# Side-chain swaps in a nanobody against an Oceanospirillales toxin

The target is a toxin from an Oceanospirillales bacterium.

Target sequence: MPSFKPIRIADPATRDLQAIAEYTASEWGVKQKESYLNLIKQSFKSLSRSGNIGKKRDEIASELYSYSVKKHVVFFRETKKEFLIIRVLHTRMDMEKQF

Starting nanobody, numbered sequentially along the chain: QVQLVESGGGLVQAGDSLRLSCAASGRTFGLLSRAWFRQAPGKEREFVAAIDWLTDTTYYADSVRGRFTISKDNAKNTVNLRMNSLKSEDTAIYYCAASSTYGLNGTRSEEEYDYWGQGTQVTVSS

In silico complex, binder last:
Amino acid sequence: MPSFKPIRIADPATRDLQAIAEYTASEWGVKQKESYLNLIKQSFKSLSRSGNIGKKRDEIASELYSYSVKKHVVFFRETKKEFLIIRVLHTRMDMEKQF
Amino acid sequence: QVQLVESGGGLVQAGDSLRLSCAASGRTFGLLSRAWFRQAPGKEREFVAAIDWLTDTTYYADSVRGRFTISKDNAKNTVNLRMNSLKSEDTAIYYCAASSTYGLNGTRSEEEYDYWGQGTQVTVSS
Repeated sequence: MPSFKPIRIADPATRDLQAIAEYTASEWGVKQKESYLNLIKQSFKSLSRSGNIGKKRDEIASELYSYSVKKHVVFFRETKKEFLIIRVLHTRMDMEKQF
Repeated sequence: QVQLVESGGGLVQAGDSLRLSCAASGRTFGLLSRAWFRQAPGKEREFVAAIDWLTDTTYYADSVRGRFTISKDNAKNTVNLRMNSLKSEDTAIYYCAASSTYGLNGTRSEEEYDYWGQGTQVTVSS
């Protein structure tokens, strides 16, 4: 049976999200930044709740999964205690160079 | 190992304003949510306001919307609560809370928060 785990954000992912927030606010203003960051946050909750909607990315790292949200890809790993967000990268990035 | 310290409580008259502050120290990088809760004598602790540190989204209980404003100060690692048009029913101990995770219960729920301050008394007399 799937069980809920709290969502934690690793330091590199926190820096990714801060950069996304700055860029989005600069390009479209603070309302759009809040909307977009909340969309990403909701994807974290959906992933933790559902458990099986990510794409396995063993070519990058063991037990790493990804899930696309608009122009970004959320990389995550599930541990015994938590659902850990590892990176949040733009879809046009070379993913292997980011790890 | 996060410590939260509230300040700014006190005795004021109805209609006055008051500003509460909550400074966080310790391992604070990665804290996601900060909130204010309050507990009046003989009542259960209730949600007042919260801010998501990542998204800047703010949340308010219906009883304080339009009168209270939550804000953050990243440089001082402090969350503030500006309380305007205070009423006697706002009399309570106000607690600062913080979380390093997002849980399923949501930002308004006590269960979302891992860290709690000692509380600061706000008393509003007529």

All structures and binding changes here are computed predictions, not measurements.

## CDR2 and the contacts along the target strand

Leu54Met + Thr55Glu alters CDR2, where Leu54 rests on target Leu17 and Leu37, and Thr55 on target Leu37 and Asn38. The variant is predicted to behave as a severely compromised binder, so the starting design remains the parent (the best design so far). In a different pose, Met54 meets target Lys41 and Lys45, and Glu55 forms a salt bridge with Lys45. That pairing apparently cannot replace the lost leucine contacts.

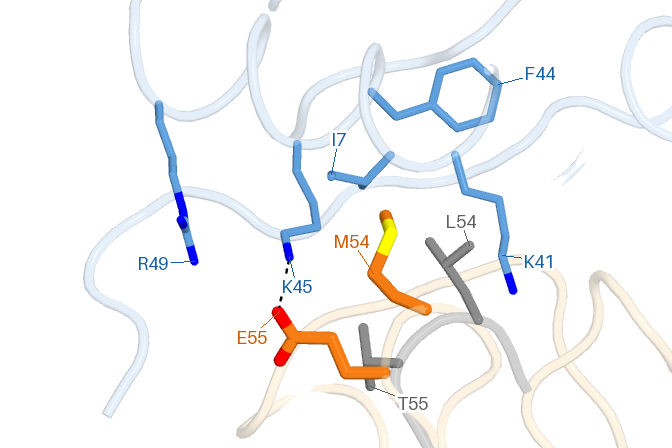
Leu54Met + Thr55Glu near target Lys41 and Lys45, with the old binder laid onto the new pose; old side chains are gray, new ones orange and target residues blue. Only one of the repeated predictions is pictured each time, with dashes for its possible hydrogen bonds; some don't hold up in repeat predictions, and the text doesn't count them.

Thr101Tyr replaces a CDR3 residue lying against target Pro6, Ile7 and Arg8. Versus the parent, this variant is probably the stronger binder, and it becomes the new parent. Tyr101 touches Pro6 and Arg8, and its ring may cover them more fully than threonine can.

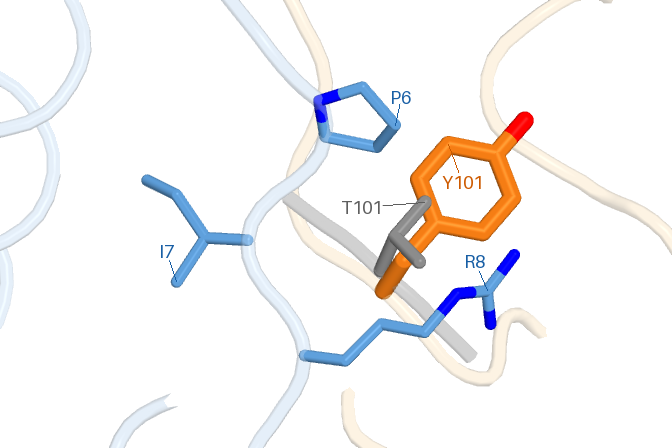
Thr101Tyr with target Pro6, Ile7 and Arg8.

Leu32Tyr changes a CDR1 residue that contacts target Ile9. Placed in the parent, it shifts predicted binding very unfavorably and is dropped. Tyr32 keeps that contact and hydrogen-bonds to the Ile9 backbone and target Thr14, while binder Leu54 loses target Leu37. These mostly added contacts do not explain the decline.

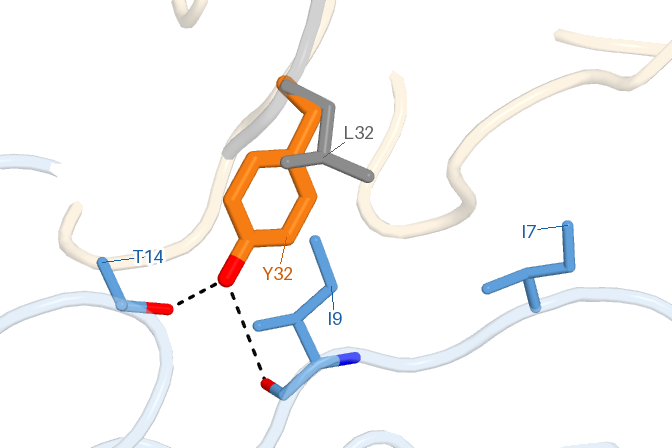
Leu32Tyr with target Ile7, Ile9 and Thr14.

## Across the three loops

Gly30Ser + Asp52Thr + Leu54Tyr + Gly103Arg alters the Asp52 salt bridge to target Lys41, the Leu54 packing, and glycines that graze target Thr14 and Phe4. In short, binding is likely much worse, and the parent stays. No reliable pose emerges. Losing the charge pair may contribute, but no swap is isolated.

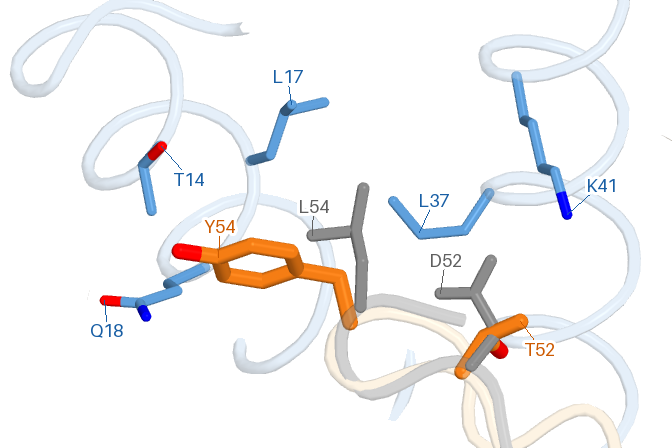
Leu54Tyr and Asp52Thr laid onto the parent's pose, near target Leu17, Leu37 and Lys41.

In Phe29Tyr + Leu54Thr + Tyr102Asn + Leu104Trp, Leu54 changes along with Phe29, which covers target Asp11, Thr14 and Arg15, and Leu104, which touches target Phe4. Tyr102 contacts target Ile7 and Lys41 and pairs backbones with Ile7. The variant is modelled as a badly compromised binder and is discarded. Its placement is uncertain, plausibly because small polar residues at 54 and 102 remove nonpolar surface.

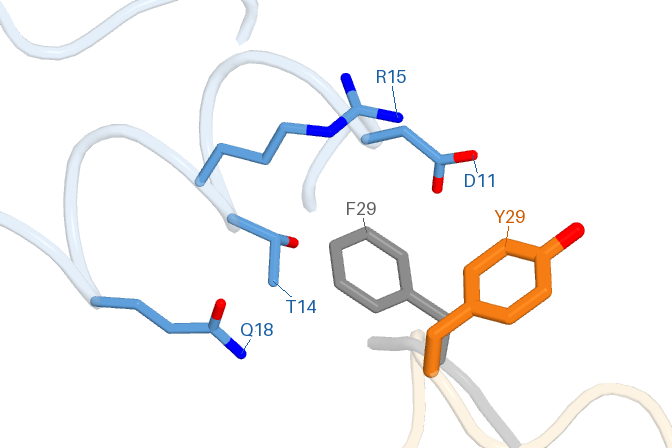
Phe29Tyr laid onto the parent's pose, near target Asp11, Thr14 and Arg15.

Phe29Val + Leu32Arg + Asp52Gly + Gly103Tyr revisits the positions facing target Asp11, Ile9, Lys41 and Phe4, respectively. Versus the parent, it is probably a far weaker binder and is not kept. The model cannot place it with confidence. Deleting the salt bridge or putting a charge beside Ile9 could each be costly.

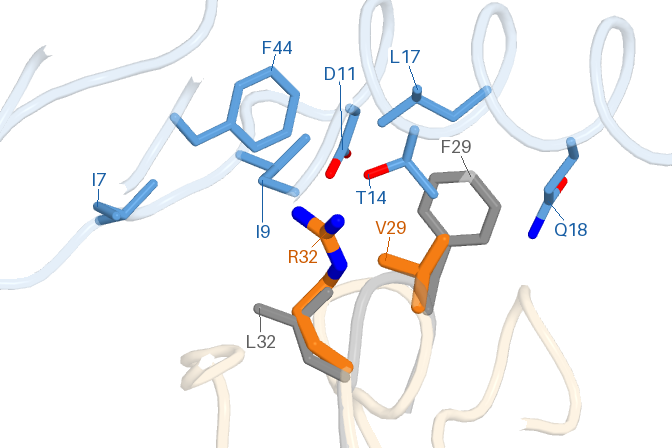
Leu32Arg and Phe29Val laid onto the parent's pose, near target Ile9, Asp11 and Thr14.

Phe29Ile + Ser33Ile + Thr55Ser + Tyr102Trp changes the residues on target Asp11, Leu37 and Ile7, plus Ser33, which has no stable contact. Together the swaps shift predicted binding favorably, and all pass into the parent. Trp102 gives up the backbone pairing with Ile7, reaches target Ile9, Leu17, Leu37, Ile40, Lys41 and Phe44, and makes a backbone hydrogen bond with Lys41. Ile29 retains target Asp11 and Arg15, Ile33 brushes Lys41, and Ser55 touches target Glu34 and Leu37. The indole seems to fill a hydrophobic pocket between strand and helices, although this variant cannot apportion credit.

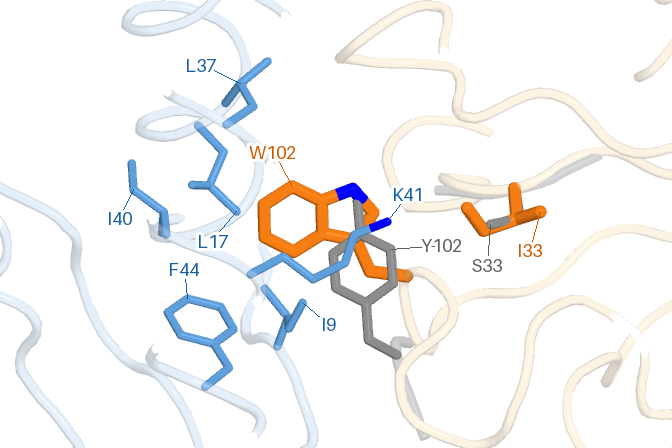
Tyr102Trp and Ser33Ile near target Ile9, Leu17, Leu37, Ile40, Lys41 and Phe44, with the old binder laid onto the new pose.

Ile29Thr + Ser55Pro replaces those new contacts with target Asp11 and Arg15, and with Glu34 and Leu37. The short version is likely much worse binding, so neither swap is kept. Thr29 hydrogen-bonds to Asp11 and Pro55 adds target Asn38, but the pose moves. Binder Asp56 loses its salt bridge to target Lys33, and Trp102 leaves target Leu17. Proline's rigid backbone may distort CDR2.

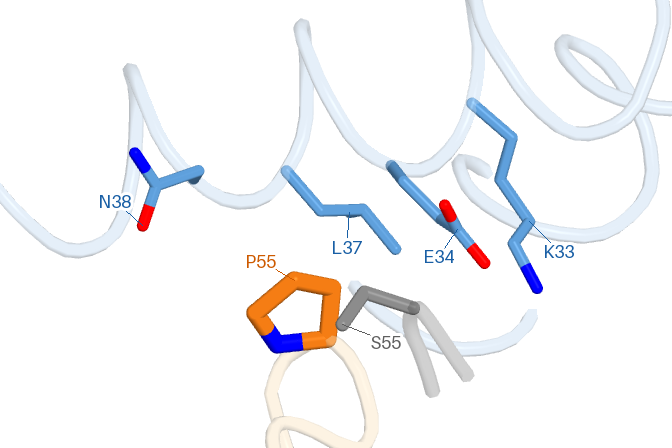
Ser55Pro with target Lys33, Glu34, Leu37 and Asn38.

Leu54Phe + Asp56Glu + Tyr101Phe + Leu104Lys alters Leu54, now on target Leu17 and Gln18, and the Asp56 salt bridge. It also changes Tyr101, hydrogen-bonded to target Arg8, and Leu104, now on target Ile7, Phe44 and Lys45. The variant is expected to be a heavily compromised binder and is set aside. Phe54 adds target Thr14 and Glu56 keeps the bridge, but Phe101 lacks the hydrogen bond, Lys104 moves to target Phe4, and Trp102 loses Leu17. Lysine may be a poor match for the nonpolar, partly basic patch that leucine covered.

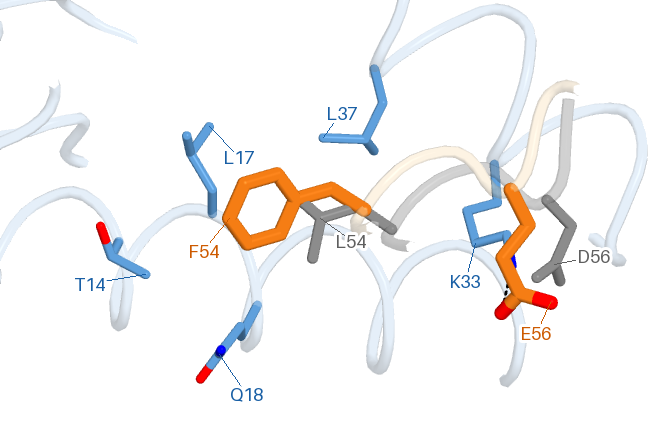
Leu54Phe and Asp56Glu with target Thr14, Leu17, Gln18 and Lys33.

Ile29Ser + Leu32Ala + Asp52His + Tyr101Phe affects the CDR1 contacts around target Asp11 and Ile9, the bridge to target Lys41 and the hydrogen bond to target Arg8. Against the parent, it is probably much the weaker binder and is rejected. No dependable pose is found, perhaps because packing and polar pairing are reduced together.

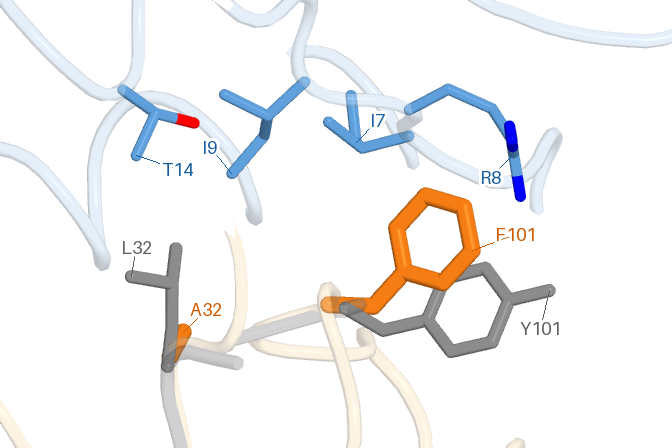
Tyr101Phe and Leu32Ala laid onto the parent's pose, near target Arg8, Ile9 and Thr14.

## The helical face and the pocket

Leu54Ser changes only the residue against target Leu17 and Gln18. In the parent, it shifts computed binding sharply for the worse, and leucine stays. The complex no longer has a well-defined pose, suggesting that this site needs nonpolar bulk that serine cannot supply.

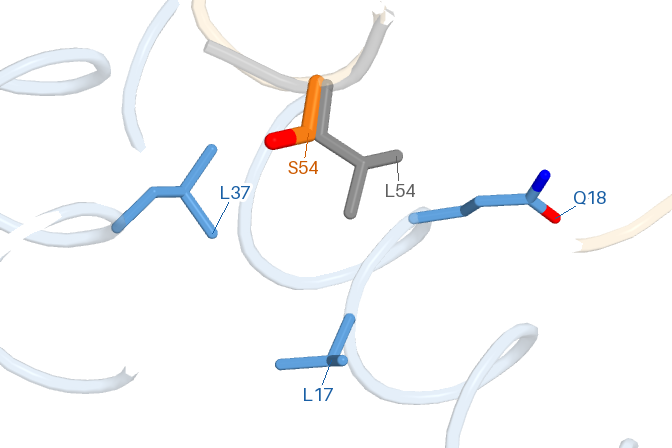
Leu54Ser laid onto the parent's pose, near target Leu17, Gln18 and Leu37.

Trp102Phe replaces the pocket residue spanning target Ile9, Leu17, Leu37, Ile40, Lys41 and Phe44. Put briefly, binding is likely far worse, and tryptophan is retained. Phe102 pairs backbones with target Ile7, as tyrosine did, but misses Leu17, Leu37 and Ile40. This isolated swap suggests that the pocket needs the indole's reach as well as its aromatic character.

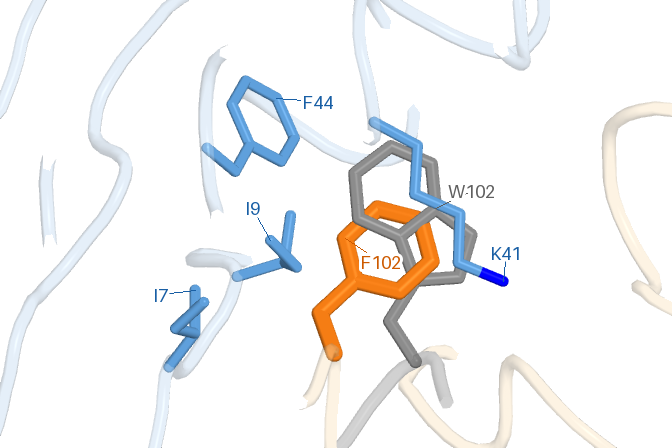
Trp102Phe near target Ile7, Ile9, Lys41 and Phe44, with the old binder laid onto the new pose.

Ile33Lys + Ser55Glu alters a light contact with target Lys41 and the packing on target Glu34 and Leu37. The variant is predicted to act as a greatly compromised binder, leaving the parent unchanged. Lys33 of the binder finds no steady partner, while Glu55 pairs with target Arg49 in a shifted pose, and Trp102 loses Leu17 and Leu37. As with the earlier Glu55 variant, the acid may favor a distant basic residue over the original site beside Glu34.

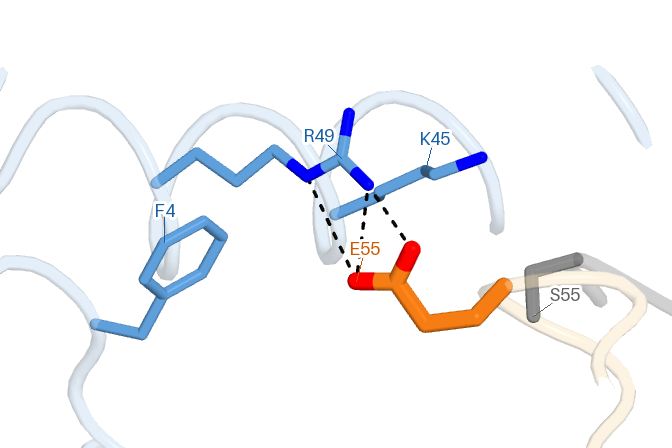
Ser55Glu near target Lys45 and Arg49, with the old binder laid onto the new pose.

## CDR1, CDR3 and their neighbors

Gly30Asp + Leu32Met changes residues that only skim target Thr14 and, for Leu32, Ile9. Versus the parent, it is probably a much weaker binder and is not carried forward. Met32 packs against Ile9, and Asp30 has no lasting contact. The contacts offer little explanation, though the loop may need glycine's flexibility.

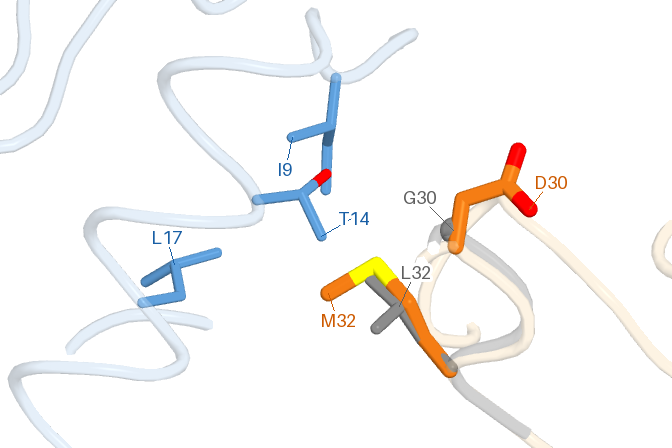
Leu32Met and Gly30Asp with target Ile9, Thr14 and Leu17.

Leu32Tyr + Gly103Val changes the same lightly engaged leucine and a glycine now without a steady contact. The pair shifts modelled binding favorably and joins the parent. Tyr32 lies on target Ile9 and Thr14 and hydrogen-bonds to Thr14. Val103 covers target Ile7, Phe44 and Lys45, taking over nonpolar surface from binder Leu104. Since Leu32Tyr alone was unfavorable in an earlier parent, the gain may come from valine, from the changed background, or from both.

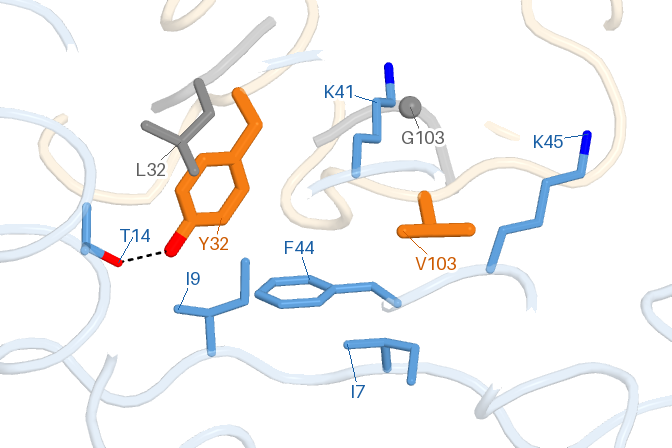
Gly103Val and Leu32Tyr with target Ile7, Ile9, Thr14, Phe44 and Lys45.

Tyr32Phe + Ser55Thr + Tyr101Lys + Trp102Tyr involves the hydrogen bond to target Thr14, the contact with target Leu37, the ring on target Pro6 to Arg8, and the pocket residue. In brief, binding is likely much worse, and the parent stands. Thr55 adds target Asn38, but Phe32 loses the hydrogen bond and Lys101 disengages. Tyr102, like phenylalanine, falls short of target Leu17, Leu37 and Ile40, which probably contributes.

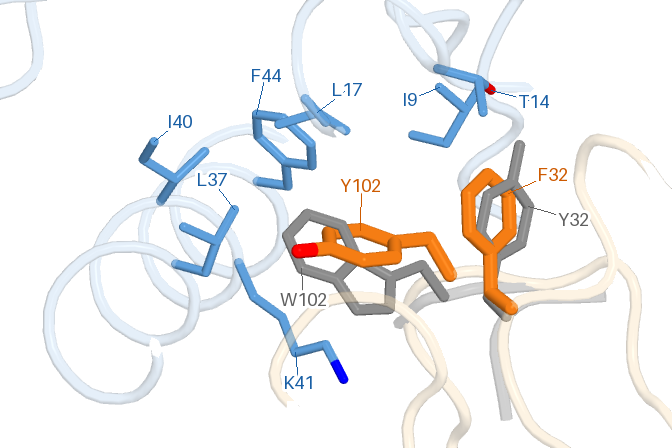
Trp102Tyr and Tyr32Phe with target Ile9, Thr14, Leu17, Leu37, Ile40 and Phe44.

Ile33Asp + Thr57Asn + Tyr101Gln + Trp102Met replaces both CDR3 rings, the residue grazing target Lys41, and Thr57, which hydrogen-bonds to target Glu34 and Asn38. The variant is computed to be a severely compromised binder and is dropped. It has no trustworthy pose, plausibly because flexible chains cannot reproduce the rings' packing.

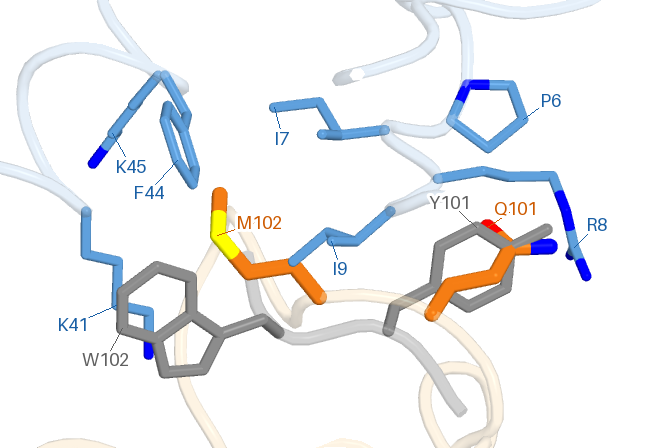
Trp102Met and Tyr101Gln laid onto the parent's pose, near target Pro6, Arg8, Ile9 and Phe44.

## The whole interface

The best design carries Phe29Ile + Leu32Tyr + Ser33Ile + Thr55Ser + Thr101Tyr + Tyr102Trp + Gly103Val. It is predicted to bind far better than the start, with a confidently modelled interface.

Final sequence: QVQLVESGGGLVQAGDSLRLSCAASGRTIGLYIRAWFRQAPGKEREFVAAIDWLSDTTYYADSVRGRFTISKDNAKNTVNLRMNSLKSEDTAIYYCAASSYWVLNGTRSEEEYDYWGQGTQVTVSS

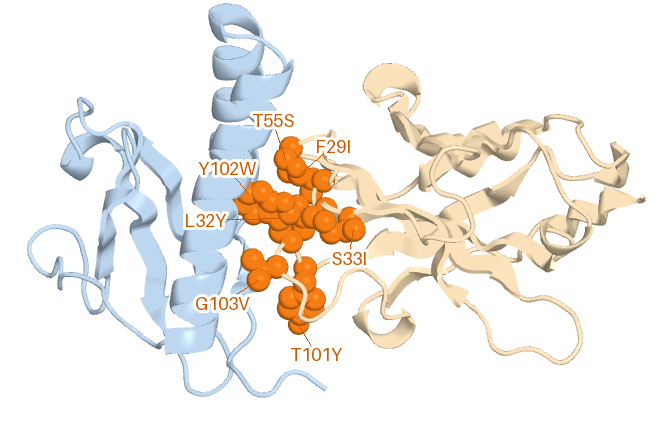
The final complex, with the target pale blue, the binder pale orange and side chains that differ from the start as orange spheres.

The predictions favor tryptophan at binder position 102, filling the pocket among target Ile9, Leu17, Leu37, Ile40 and Phe44. They also favor tyrosine at 101 over target Pro6 to Arg8, and leucine at 54 against target Leu17. Single swaps support each of these choices. Valine at 103 on target Ile7 and Phe44, tyrosine at 32 by target Thr14, isoleucines at 29 and 33, and a small serine at 55 are favored only in combination.

Around this core, the best design pairs binder Arg27, Asp52 and Asp56 with target Asp11, Lys41 and Lys33, respectively, and hydrogen-bonds Thr57 to target Glu34 and Asn38, though none of these links is tested alone. The predictions argue against smaller rings at 102 and a small polar residue at 54. More tentatively, they disfavor removing Asp52 or Gly30 and placing glutamate or proline at 55, where new contacts accompany a displaced pose.